Side-chain swaps in a minibinder against S100-A12

The target was protein S100-A12.

Target sequence: MTKLEDHLEGIINIFHQYSVRVGHFDTLNKRELKQLITKELPKTLQNTKDQPTIDKIFQDLDADKDGAVSFEEFVVLVSRVLKTAHIDIHKE

Starting binder sequence: SEEEKEELRRLLKILYNDFEELIKKQAEKEGLSPKEVEEMYRGRENFITSIAIAAMSTKSPAIFERYIRMTRNLIRIVREVIEELSQ

Structure prediction before any mutation:
Amino acid sequence: MTKLEDHLEGIINIFHQYSVRVGHFDTLNKRELKQLITKELPKTLQNTKDQPTIDKIFQDLDADKDGAVSFEEFVVLVSRVLKTAHIDIHKE
Amino acid sequence: SEEEKEELRRLLKILYNDFEELIKKQAEKEGLSPKEVEEMYRGRENFITSIAIAAMSTKSPAIFERYIRMTRNLIRIVREVIEELSQ
């Protein structure tokens, strides 16, 4: 197991921490997504905590409009957070 | 190998049973309707079946090993959620 593989597995495990709760165990509903964002993303990397902005994030990620965010759709959020973190490191 | 397949079957049975406890505790905590509980049982069946099918469809021993590792991680995660619901 390479260091990168460990980190990728960690992302998958965090997704499942919130998806294996209610209903479909391999997707995130809006409540589960909010819990994940609130608990796992520090405020410096979050876009917002209020309900209207999380609603917009959920709508943006729920590409097929089935009321749930798949892992593939969650990866889009991870990509956005990674870009933000990378930009912050390189300020100066 | 047959040893790895037997290990995956054992792990999936554990995961199946652990999901039973999770569903019962979640139904009690959230006051889930019978329809909502049925959806959770269906979710369990679909989730377990998808892992089994994906793992048995691969010809790669390395990929099969990743399904075993993933299933072990899921067991740990489900038990953590059960503990959280018990507080």
């Amino acid at each position: 197991m390479t260091k990168l593989e460990d980190h990728l597995e960690g992302i998958i495990n965090i997704f499942h921490q919130y998806s294996v709760r209610v209903g479909h165990f391999d997707t995130l509903n809006k409540r589960e997504l909010k819990q994940l964002i609130t608990k796992e993303l520090p405020k410096t990397l979050q876009n917002t905590k209020d309900q209207p902005t999380i609603d917009k994030i959920f709508q943006d990620l729920d590409a097929d409009k089935d009321g749930a965010v798949s892992f593939e759709e969650f990866v889009v959020l991870v990509s956005r957070v990674l870009k933000t973190a990378h930009i912050d490191i390189h300020k100066e | 190998s047959e040893e790895e397949k037997e290990e995956l079957r054992r792990l999936l049975k554990i995961l199946y049973n652990d999901f039973e406890e999770l569903i019962k505790k979640q139904a009690e905590k959230e006051g889930l309707s019978p329809k909502e509980v049925e959806e959770m049982y269906r979710g369990r069946e679909n989730f377990i079946t998808s892992i089994a099918i994906a793992a048995m469809s691969t010809k790669s021993p390395a990929i099969f090993e990743r399904y075993i590792r993933m299933t072990r991680n899921l067991i740990r995660i489900v038990r953590e959620v059960i503990e959280e619901l018990s507080q």

All structures and changes in binding described here were computed, and none was checked by experiment.

Mutant 1. With leucine in place of Arg76 and alanine in place of Val81, both in helix 3, the binder was predicted to bind more weakly than its parent, the starting design. Val81 had packed against target Arg21, Arg76 had only grazed target Asn13, and neither replacement held a contact. Binder Arg44 gained target Phe25, but binder Gln26 lost target Val22, and the salt bridge from binder Glu30 to target Arg31 opened. Alanine was probably too short to cover the hydrocarbon stem of the target arginine.

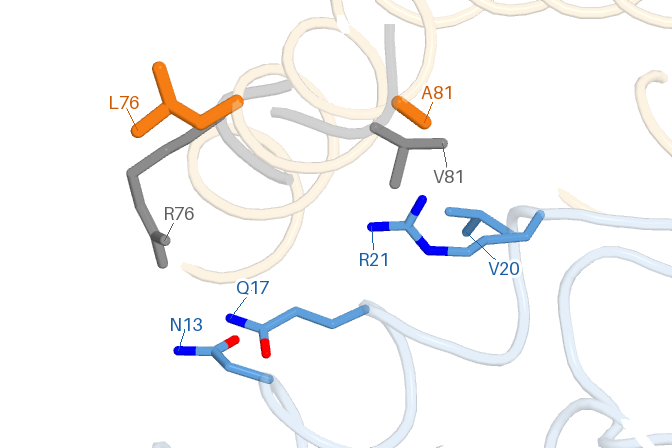
Alanine in place of Val81 and leucine in place of Arg76 near target Asn13, Gln17, Val20 and Arg21, with old side chains gray, new ones orange and target residues blue. The close-ups each come from a single predicted structure, whose polar contacts are dashed; the description keeps to bonds found in a majority of the models.

Mutant 2. Aspartate in place of Glu30 (helix 1), isoleucine in place of Phe47 (helix 2) and glutamine in place of Arg69 (helix 3) gave a binder predicted to bind far more weakly. It could not be placed reliably on the target, so its contacts were unknown. In the parent, Glu30 and Arg69 had formed salt bridges with target Arg31 and Glu9, respectively, and Phe47 had lain against target Phe25 and Asp26. Removing an aromatic ring and a positive charge together may have been too much.

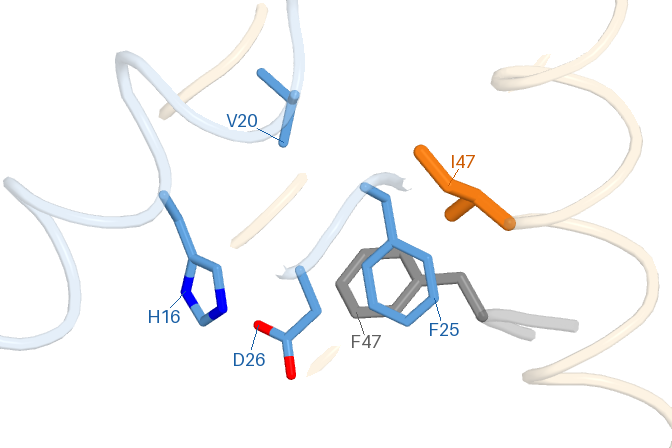
Isoleucine in place of Phe47, with target His16, Val20, Phe25 and Asp26.

Mutant 3. Phenylalanine in place of Met40 (helix 2) and valine in place of Arg66 (helix 3) left predicted binding about the same. The ring kept methionine's contacts with target Val22 and Phe25 and added Gly23. Valine gave up the salt bridge to target Glu5, and binder Gln26 and Glu30 lost target Val22 and Arg31, respectively. Either these contacts mattered little or the new packing offset them. The starting design remained the parent.

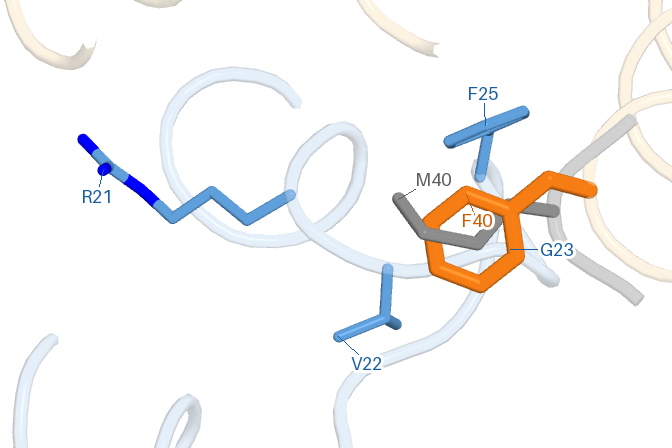
Phenylalanine in place of Met40, with target Arg21, Val22, Gly23 and Phe25.

Mutant 4. Valine in place of Ile23 and aspartate in place of Glu30 (helix 1), with tyrosine in place of Arg76 (helix 3), were predicted to make little difference. The shorter acid still paired with target Arg31, valine no longer reached target Phe25, and tyrosine found no partner. Contacts elsewhere shifted, with binder Leu22 gaining target Arg21 and binder Phe47 losing target Asp26, among others. The swaps were not kept, but the result suggested that Asp30 alone did not explain mutant 2.

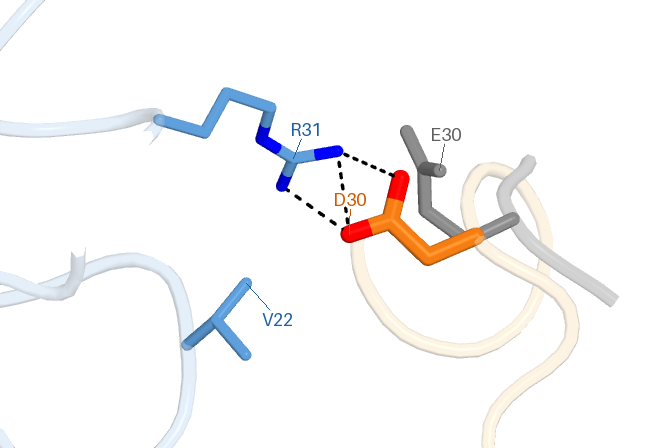
Aspartate in place of Glu30, with target Val22 and Arg31.

Mutant 5. A binder with isoleucine in place of Gln26 (helix 1) and glutamate in place of Ile53 (helix 2) was predicted to bind more tightly, and became the parent. Glutamine had hydrogen-bonded to the backbone of target Arg21 and touched Val22, whereas isoleucine packed against Arg21. Binder Leu22 and Met40 gained target Val20 and Gly23, respectively, while binder Phe19 lost target Val20. Position 53 made no steady contact in either form, so nonpolar packing at 26 was the likelier cause, though it was not tested alone.

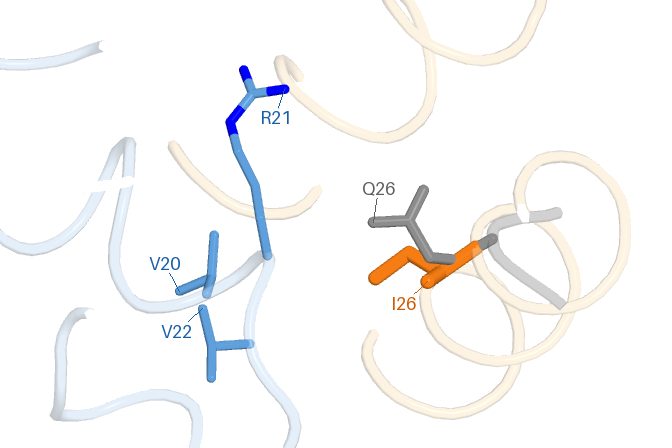
Isoleucine in place of Gln26, with target Val20, Arg21 and Val22.

Mutant 6. Tighter binding was predicted for proline in place of Glu2 together with leucine in place of Phe19, both in helix 1, and the pair was carried forward. Position 2 stayed out of contact. Leucine packed on target Phe25 as phenylalanine had, and binder Leu22 now joined it there. The smaller side chain may have let the helix fit more closely around the target's ring.

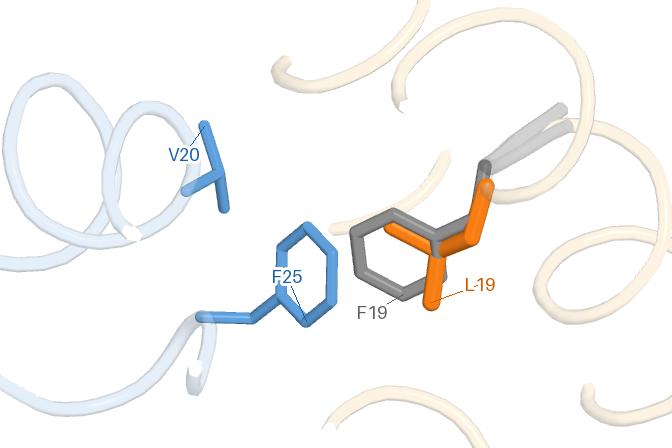
Leucine in place of Phe19, with target Val20 and Phe25.

Mutant 7. Leucine in place of Arg69 and alanine in place of Ile77, both in helix 3, weakened predicted binding sharply. Leucine lost the salt bridge to target Glu9 and the packing on Met1. Isoleucine had spanned target Asn13, His16 and Gln17, but alanine reached only the last two. Binder Leu22 and Glu30 also lost target Phe25 and Arg31, respectively. New hydrogen bonds from binder Asn73 to the target backbone apparently could not make up for the missing charge and bulk.

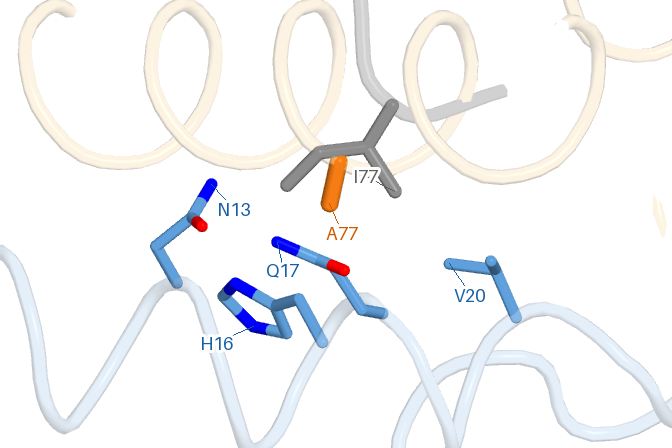
Alanine in place of Ile77, with target Asn13, His16, Gln17 and Val20.

Mutant 8. This mutant carried leucine in place of Ile23 (helix 1), with isoleucine in place of Arg44 and valine in place of Phe47 (helix 2), and was predicted to bind more weakly. Ile44 packed on target Phe25, which arginine had only brushed, but Leu23 drew back from that ring. Val47 made only glancing contact with target His24, Phe25 and Asp26. Small branched side chains seemed a poor substitute for the broad face of Phe47.

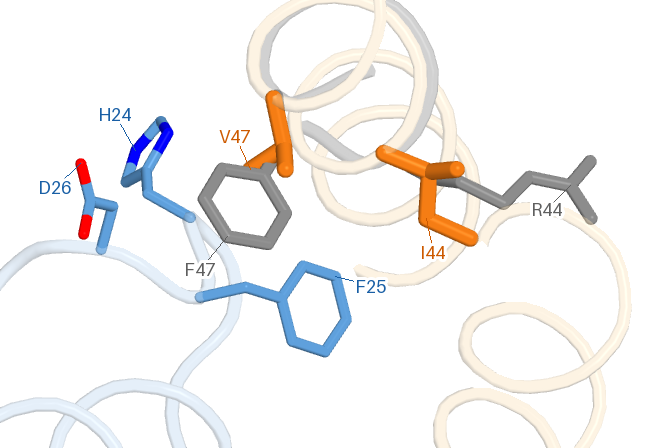
Valine in place of Phe47 and isoleucine in place of Arg44, with target His24, Phe25 and Asp26.

Mutant 9. With alanine in place of Ile26 (helix 1), and serine in place of Asn73 and tyrosine in place of Ile77 (helix 3), the binder was predicted to bind much more weakly. Alanine lost the packing on target Arg21, and serine lost the hydrogen bond to target Glu9 and scarcely reached Asn13. Tyrosine met the same three target residues as isoleucine, so the contacts pointed more to the two shortened side chains, although a poorly fitting ring could not be excluded.

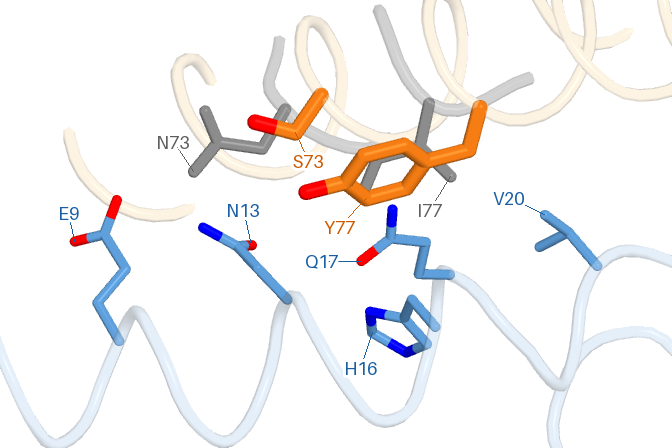
Tyrosine in place of Ile77 and serine in place of Asn73, with target Glu9, Asn13, His16, Gln17 and Val20.

Mutant 10. Asparagine in place of both Leu74 and Ile77, in helix 3, was predicted to weaken binding greatly. No dependable model of the complex emerged. Both original side chains had packed against target His16, and Ile77 against target Asn13 and Gln17 as well. Polar amides are costly to bury without hydrogen-bond partners, and this patch probably needed nonpolar cover.

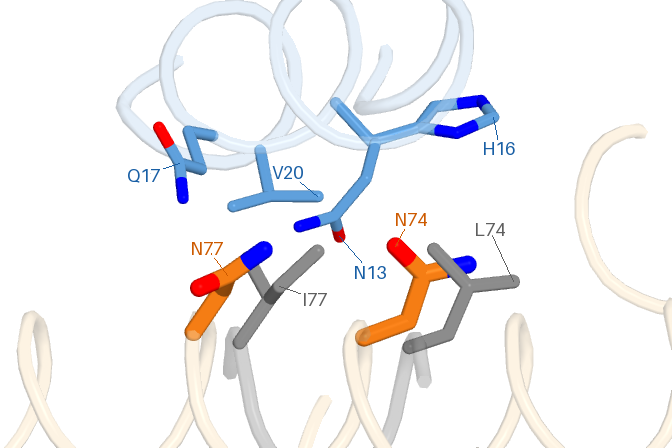
Asparagine in place of Ile77 and Leu74, with target Asn13, His16, Gln17 and Val20.

Mutant 11. Predicted binding was essentially unchanged by leucine in place of Glu30 (helix 1) and glutamine in place of Met70 (helix 3), and the parent was retained. Leucine could not form the salt bridge to target Arg31, and glutamine lost methionine's packing on target His16. Neither contact appeared essential, perhaps because water competes with exposed salt bridges and binder Leu74 and Ile77 still covered the histidine.

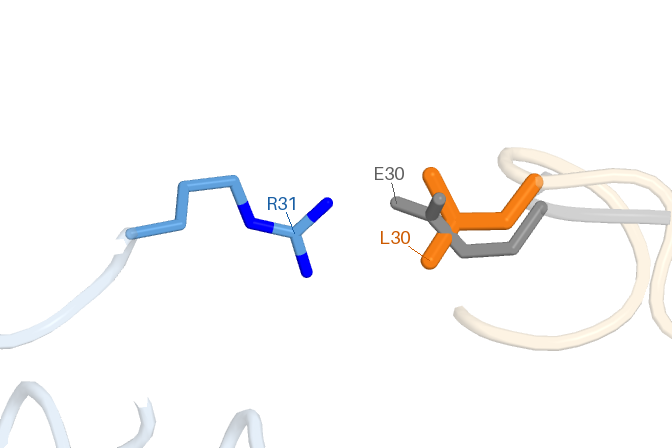
Leucine in place of Glu30, with target Arg31.

Mutant 12. Serine in place of Glu3 (helix 1), lysine in place of Leu32 (a loop) and arginine in place of Tyr41 (helix 2) yielded a binder predicted to bind more tightly, which became the parent. None of these positions held a target contact before or after, and the only change at the interface was that binder Met40 lost target Phe25. The contacts did not explain the gain.

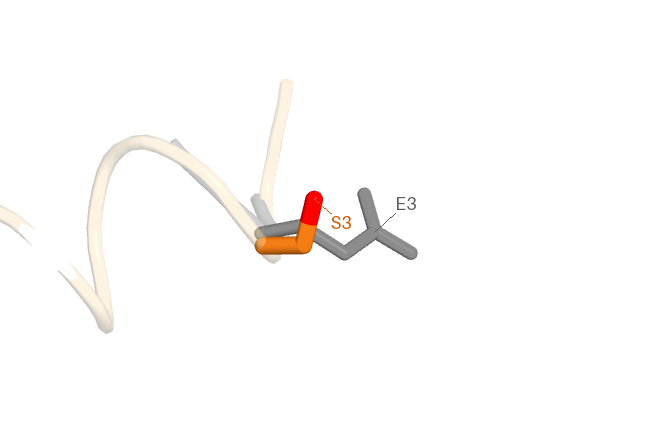
Serine in place of Glu3, with no target residue near enough to be drawn.

Mutant 13. Much weaker binding was predicted with glutamate in place of both Ile26 (helix 1) and Arg69 (helix 3), plus isoleucine in place of Met70 (helix 3). Glu69 set a negative charge beside target Glu9, probably turning attraction into repulsion. Glu26 only skimmed target Val20 and Arg21, forming no salt bridge to replace the lost packing, and Ile70 hardly reached target His16. Binder Leu22 and Met40 also lost the contacts gained in mutant 5.

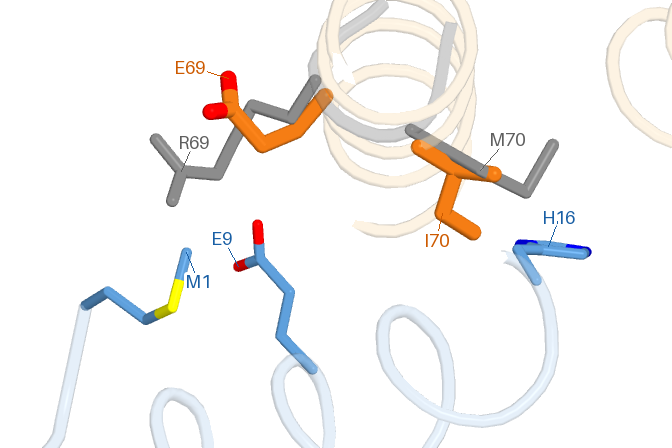
Glutamate in place of Arg69 and isoleucine in place of Met70, with target Met1, Glu9 and His16.

Mutant 14. The mutant with lysine in place of Arg69 and alanine in place of Val81, both in helix 3, was predicted to bind more weakly. Lysine preserved the salt bridge to target Glu9 and also packed on Met1. Alanine, as in mutant 1, lost valine's packing on target Arg21. That shared loss implicated position 81, though lysine might also have been an imperfect stand-in for arginine.

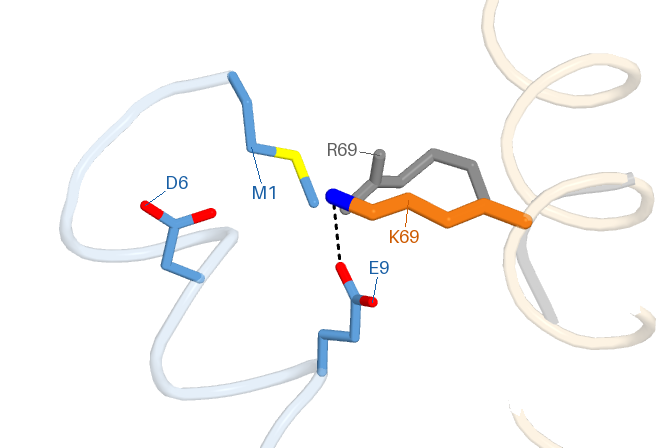
Lysine in place of Arg69, with target Met1, Asp6 and Glu9.

Mutant 15. Lysine in place of Phe47 (helix 2) and histidine in place of Arg69 (helix 3) brought a large drop in predicted binding. Lysine formed a salt bridge with target Asp26 and a hydrogen bond with His16, but abandoned Phe25. Histidine, which is mostly uncharged at neutral pH, hydrogen-bonded to target Glu9 without a salt bridge. Binder Met70 also lost target His16. The new polar contacts seemed to be worth less than the aromatic packing and charge pair they replaced.

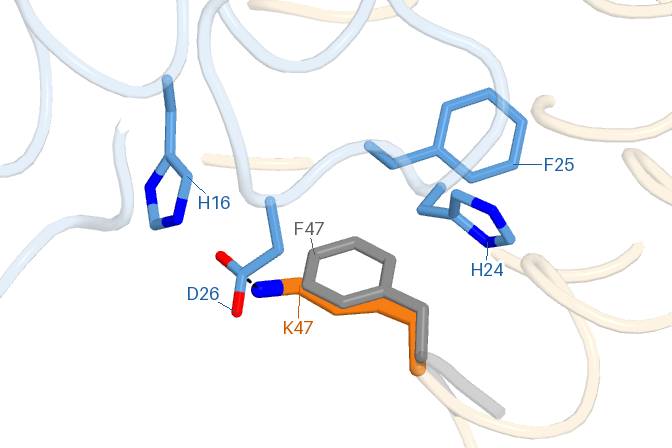
Lysine in place of Phe47, with target His16, His24, Phe25 and Asp26.

Mutant 16. With phenylalanine in place of Leu19 (helix 1) and valine in place of Ile48 (helix 2), the binder was predicted to bind more weakly. Position 48 had no steady contact either way. The restored ring still met target Phe25, but binder Leu22 and Ile23 lost that residue and binder Phe47 lost target Asp26, while binder Arg44 gained hydrogen bonds to the target backbone. Together with mutant 6, this suggested that phenylalanine at 19 crowded its neighbors.

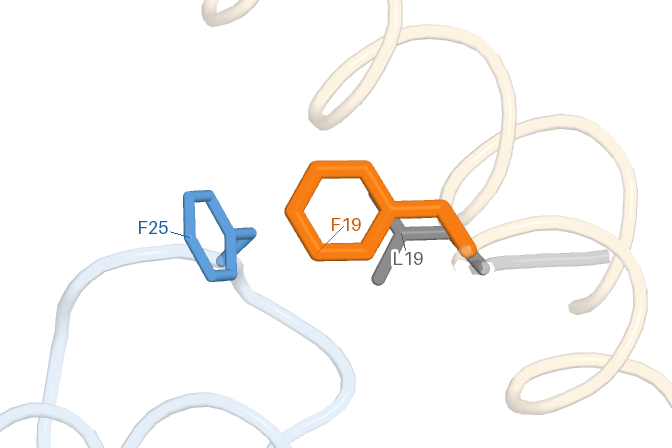
Phenylalanine in place of Leu19, with target Phe25.

The best design was mutant 12, which combined the swaps of mutants 5, 6 and 12. It was predicted to bind far more tightly than the starting design, and its interface was modelled with confidence.

Final binder sequence: SPSEKEELRRLLKILYNDLEELIKKIAEKEGKSPKEVEEMRRGRENFITSIAEAAMSTKSPAIFERYIRMTRNLIRIVREVIEELSQ

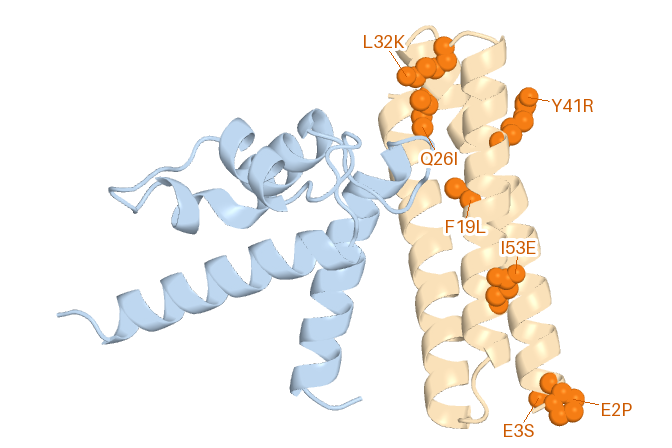
The final complex, with the target pale blue, the binder pale orange and side chains that differ from the start as orange spheres.

The predictions favored nonpolar cover over two parts of this target. Around the loop carrying target Phe25, they favored phenylalanine at binder position 47 and leucine rather than phenylalanine at 19, supported by binder Leu22 and Ile23. Along the target helix from Asn13 to Arg21, they favored binder Leu74, Ile77, Val81 and Ile26. Among polar contacts, the clearest preference was for a positive charge at binder position 69, best supplied by arginine, facing target Glu9, with binder Asn73 hydrogen-bonding to the same residue. The salt bridges from binder Glu30 and Arg66 appeared dispensable, and that from binder Glu84 to target Arg21 was not tested.

The predictions disfavored a neutral or acidic residue at binder position 69, smaller or charged residues at 47, alanine at 26, 77 or 81, and polar side chains at 74 and 77. Because every mutant combined several swaps, these preferences were inferred from patterns across mutants.